Side-chain substitutions in a minibinder against a Spirochaetota protein-tyrosine-phosphatase

Target, a protein-tyrosine-phosphatase from Spirochaetota: MYNVMFICTGNICRSPLAHAVMEQLVKEQGLEKSVSVDSSGTDAWHSGEMTDSRMRTTAARHGVKVHHRAQRLSAADFAKFNLLLVMDSQNYRNAVSLAKTPQERDKVKMFREFDPQGTGDVPDPWYGDMTDFETVWTMVDRTCRALLDEIKTRI

Starting binder, 78 residues: MSFEERLREFLERFLRAMMEHFEEDLRKFIEKLLEKAAQGKSEEYLRERVREFFERMPDLYRRAFERMFEEFLEEARR

All structures and outcomes below were computed, and none was measured in an experiment.

1. The first round tested A17F against the starting design, which served as the initial reference. Ala17, in the binder's first helix, lay against the target's Trp45. The variant was predicted to bind more weakly and was set aside. Phe17 still met Trp45, and the binder's Tyr45 gained packing against the target's Asp129, but the binder's Phe14 lost its contact with Trp45. The added ring probably crowded its neighbour away.

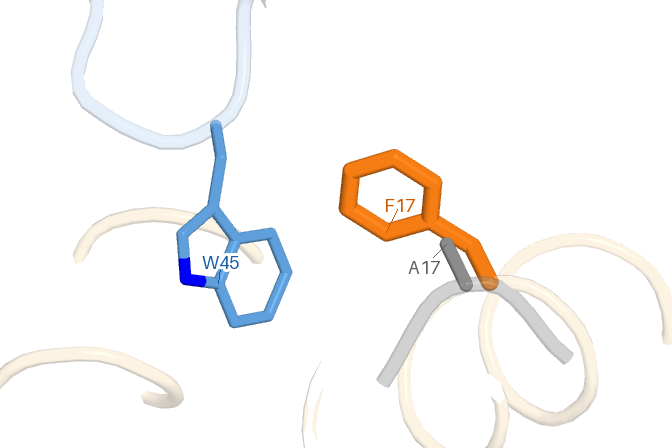
A17F beside the target's Trp45, with the old side chain in gray, the new one in orange and target residues in blue. Only one of the repeated predictions is pictured each time, with dashes for its possible hydrogen bonds; the description keeps to bonds found in a majority of the models.

2. D25S shortened a first-helix residue that hydrogen-bonded to and rested against the target's Tyr127. Predicted binding was tighter, and this variant became the reference. Ser25 kept both interactions, while the binder's Tyr45 now packed against the target's Asp129. Serine may supply the hydrogen bond without the cost of bringing a negative charge toward an aspartate-rich target loop.

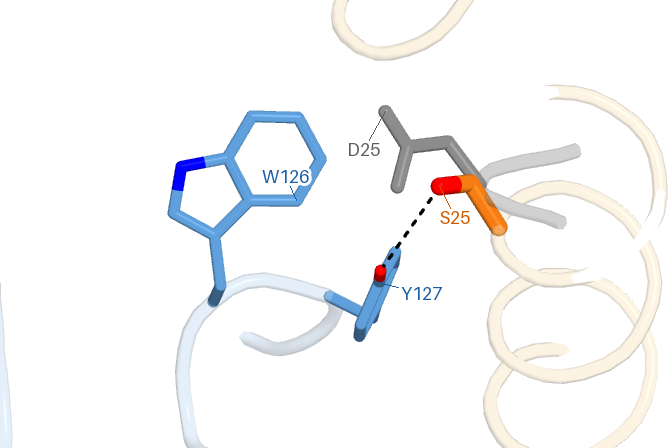
D25S with the target's Trp126 and Tyr127.

3. R13E+R49Q replaced an arginine in each binder helix, neither in steady contact with the target. Predicted binding was essentially unchanged, so the reference stayed. Glu13 made no stable contact, and Gln49 only grazed the target's Tyr127 and Gly128, suggesting that these positions contributed little directly.

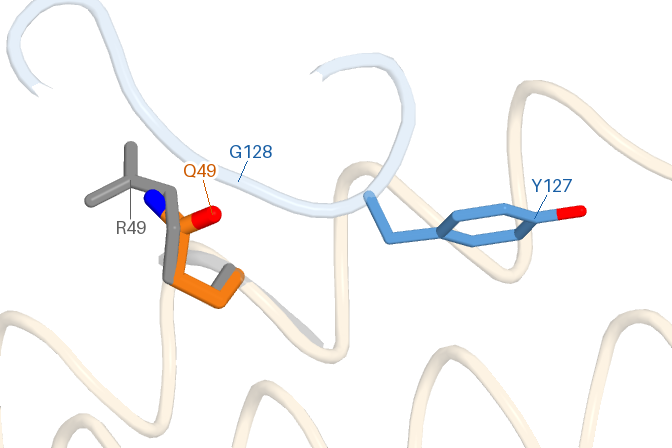
R49Q near the target's Tyr127 and Gly128.

4. R13E was next tested alone, reversing a charge that lay clear of the target. The variant was predicted to bind about as well as the reference and was not adopted. Glu13 again found no partner. By inference, R49Q had also been roughly neutral in the preceding round.

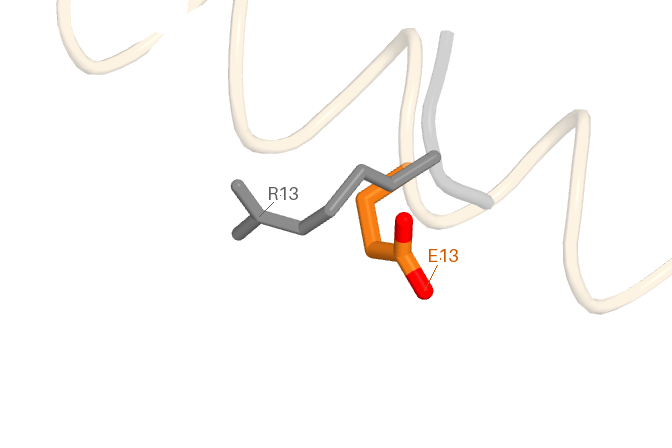
R13E, with no target residue near enough to be drawn.

5. E24P altered a first-helix glutamate that only brushed the target's Gln90. Far weaker binding was predicted, and the substitution was dropped. The variant could not be placed reliably on the target. Proline lacks the amide hydrogen needed for helical hydrogen bonding, so distortion of the helix seemed a likelier cause than the loss of a marginal contact.

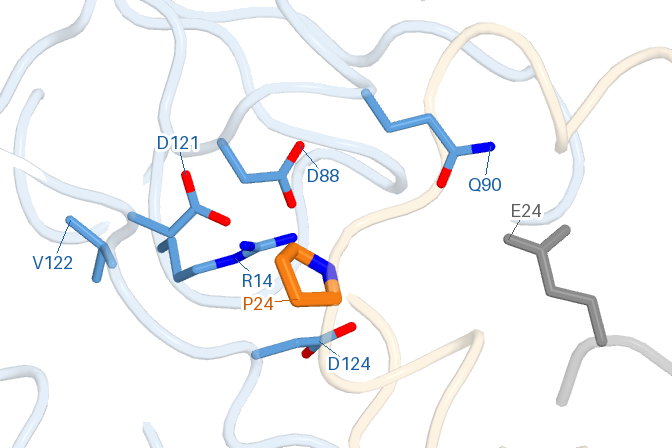
E24P laid onto the earlier design's pose, with target residues including Asp88, Gln90 and Asp124.

6. A17L+R67Y changed the alanine beside the target's Trp45 and a second-helix arginine that hydrogen-bonded to the backbone of the target's Ala44 and Ser47, also packing against Ser47. The pair was predicted to bind more weakly and was not kept. Leu17 touched Trp45, Tyr67 touched Ser47, and the binder's Leu60 gained contact with the target's Trp126, but the backbone hydrogen bonds disappeared. Either their loss or the extra bulk at position 17 could have been responsible.

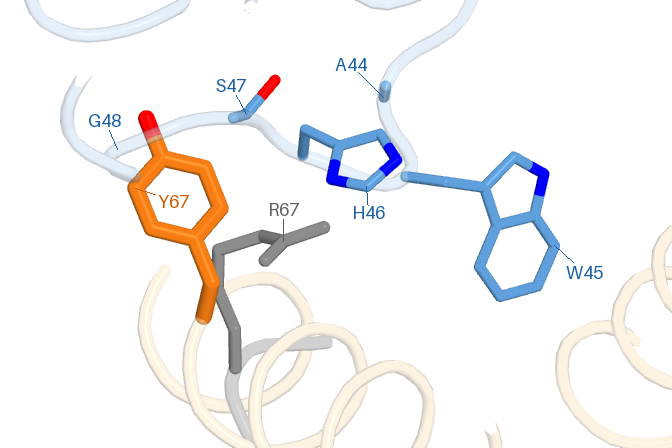
R67Y alongside the target's loop from Ala44 to Gly48.

7. In R63V, valine replaced a second-helix arginine that formed a salt bridge with the target's Glu49. The reference was retained, because the variant was predicted to bind less tightly. Short and uncharged, Val63 made no steady contact with the target. The missing salt bridge was the simplest explanation, although valine also favors helices less than arginine does.

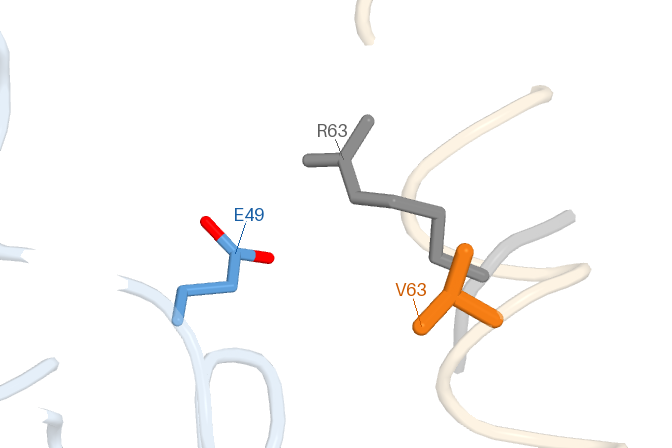
R63V opposite the target's Glu49.

8. R67E reversed the charge of the binder arginine that held the backbone of the target's Ala44 and Ser47. Predicted binding weakened, and the arginine stayed. Glu67 retained only a glancing contact with Ser47. Arginine can donate hydrogen bonds to backbone carbonyls, whereas a charged glutamate can only accept them, which probably made it a poor partner for this loop.

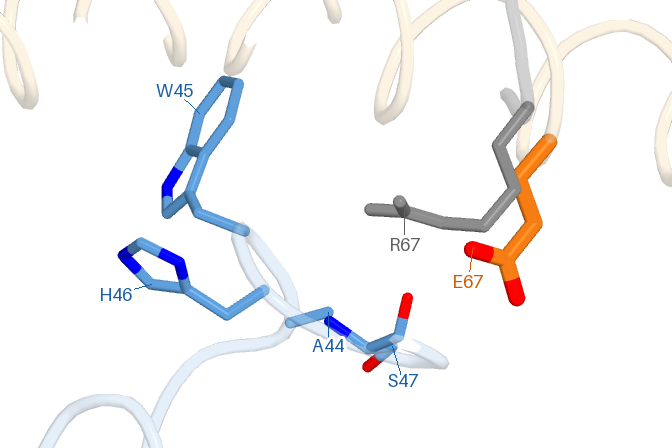
R67E with the target's Ala44, Trp45, His46 and Ser47.

9. F29N+A64I combined substitutions in both binder helices. Phe29 had scarcely reached the target's Tyr127, while Ala64 sat against its Trp45. The variant was predicted to bind much more weakly and was discarded. Both new residues kept those contacts, but the binder's Leu60 no longer packed against Trp45, nor its Arg67 against the target's Ser47. Branched Ile64 may have pushed the loop away, or polar Asn29 may have loosened the binder's own packing; the round could not separate these possibilities.

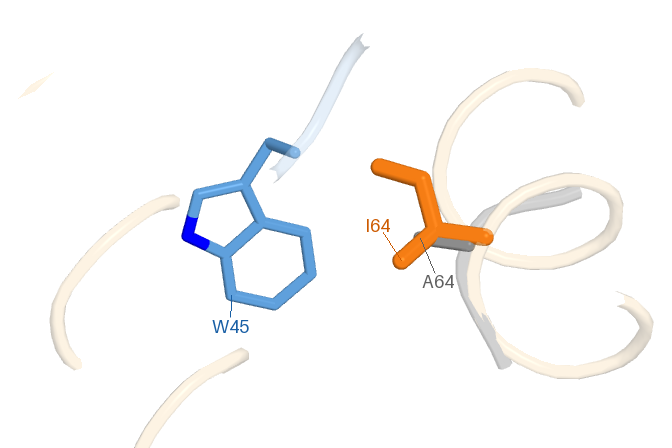
A64I next to the target's Trp45.

10. A17Y+A64R enlarged both binder alanines that lay against the target's Trp45. Much weaker binding was predicted, leaving the reference in place. Tyr17 hydrogen-bonded to Trp45, and Arg64 to the backbone of the target's Ala44. However, the binder's Phe14 lost Trp45, and its Arg67 lost the hydrogen bond to Ala44 and the packing against the target's Ser47. The new interactions apparently came at the expense of better-fitting ones, though neither substitution was isolated.

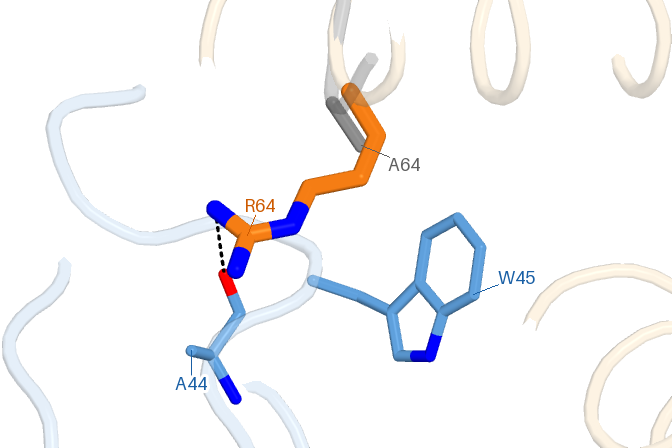
A64R with the target's Ala44 and Trp45.

11. H21L replaced a first-helix histidine that packed against the target's Trp45. The leucine variant was predicted to bind far less tightly and was not carried forward. Leu21 still touched Trp45, so the contacts alone did not explain the drop. Histidine's flat, polar ring may suit a site that also borders the target's Asp43, to which it had hydrogen-bonded in the starting design.

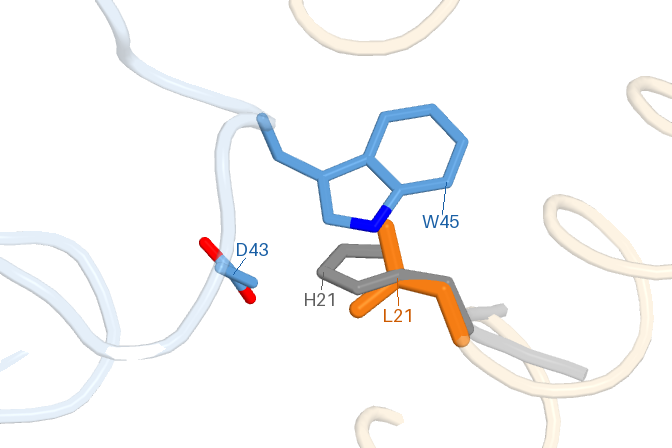
H21L near the target's Asp43 and Trp45.

12. H21V+L60Y changed the same histidine along with the binder's Leu60, which lay against the target's Trp45 and His46. Predicted binding fell sharply, and neither substitution was kept. No dependable arrangement of the complex emerged. Given the preceding round, losing His21 might have been sufficient, so the effect of Tyr60 remained unknown.

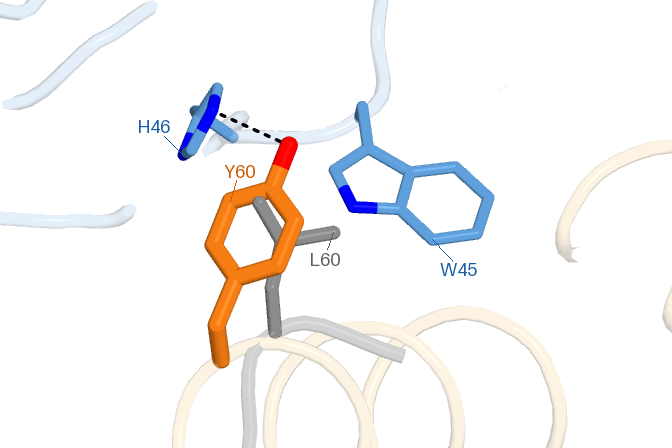
L60Y beside the target's Trp45 and His46.

13. R67G removed the binder side chain that reached the target's Ala44 and Ser47. This variant was predicted to bind more weakly and was set aside. Gly67 had no lasting contact with the target. Glycine can destabilize a helix, but tyrosine, glutamate and glycine had all forfeited the backbone hydrogen bonds, making that loss the likeliest common cause.

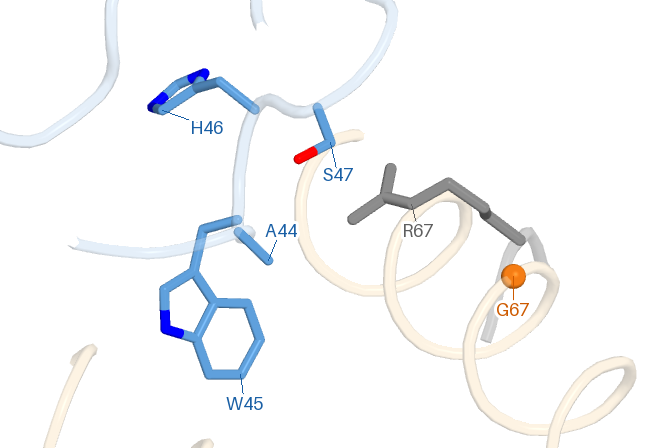
R67G with the target's loop from Ala44 to Ser47.

14. H21I put isoleucine in place of the binder histidine adjoining the target's Trp45. The prediction was for far weaker binding, and His21 was retained. As with the valine-containing variant, the binder's position on the target was uncertain. Branching near the backbone may have hurt, but leucine lacks that feature and had also fared badly, suggesting a need for histidine's shape or polarity.

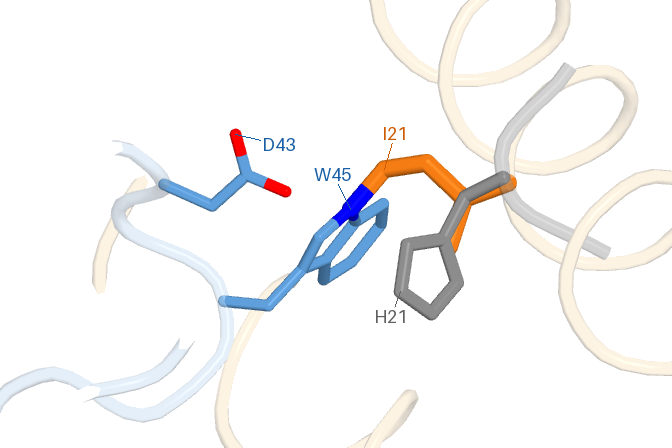
H21I near the target's Asp43 and Trp45.

15. A17W introduced the largest side chain where the binder's alanine met the target's Trp45. The variant was predicted to bind much more weakly and was not adopted. Trp17 contacted Trp45, and the binder's Leu60 gained contact with the target's Trp126, but the binder's Phe14, Tyr61 and Ala64 all lost Trp45. The new ring seemed to displace the target's tryptophan from its pocket, consistent with the poorer predictions for every variant enlarged at position 17.

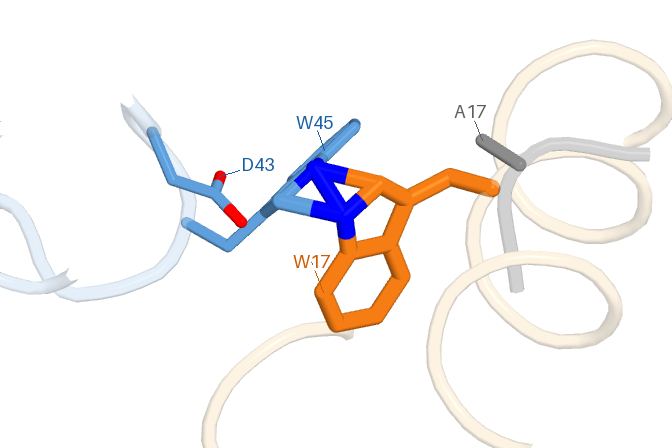
A17W with the target's Asp43 and Trp45.

16. R49Q+P58M changed two residues in the binder's second helix, neither steadily touching the target. The pair was predicted to bind more tightly and became the reference. Gln49 only skimmed the target's Gly128 and Asp129, and Met58 made no steady contact, so direct interactions did not account for the gain. Removing proline may have regularized the helix. The apparent neutrality of R49Q earlier pointed toward P58M, but P58M was never tested alone.

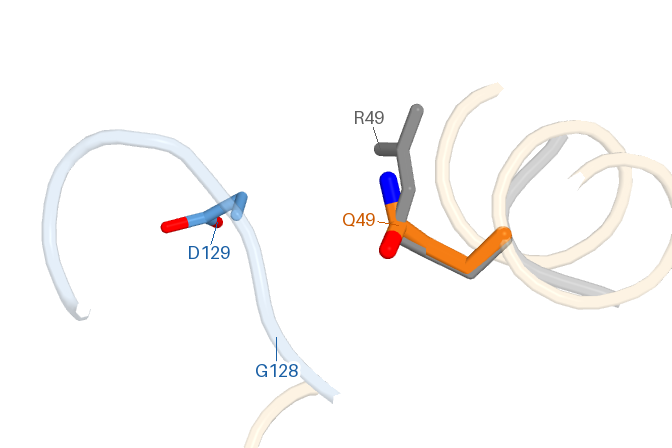
R49Q near the target's Gly128 and Asp129.

The best design overall carried D25S+R49Q+P58M. It was predicted to bind far more tightly than the starting design, with a confidently modelled interface.

Final binder: MSFEERLREFLERFLRAMMEHFEESLRKFIEKLLEKAAQGKSEEYLREQVREFFERMMDLYRRAFERMFEEFLEEARR

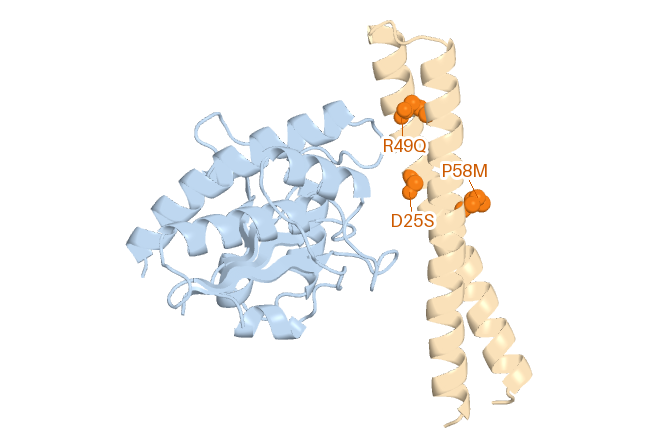
The final complex, with the target in pale blue, the binder in pale orange and side chains that differ from the start as orange spheres.

Taken together, the predictions favored a binder that enclosed the target's Trp45 without crowding it. The binder's Phe14, Ala17, His21, Leu60, Tyr61 and Ala64 lined this pocket, with alanine preferred at 17 and histidine at 21. A small residue also appeared safest at 64, although larger ones were tried only in combinations. Beside the pocket, arginine was favored at binder position 63, pairing with the target's Glu49, and at 67, hydrogen-bonding to the backbone of its Ala44, Trp45 and Ser47.

At the target's Tyr127, the predictions favored a small, neutral hydrogen-bonding residue, the binder's Ser25, over aspartate. The binder's Phe53 and Met57 covered the target's Trp126, while its Lys32, Lys36 and Tyr45 engaged the acidic patch of Asp129 and Asp132. Those positions were never varied, so their importance rested on modelled contacts alone. The predictions argued against extra bulk around the target's Trp45, aliphatic replacements for the binder's His21, loss of its Arg63 or Arg67, and proline within the interface helices, at position 24 and possibly at 58.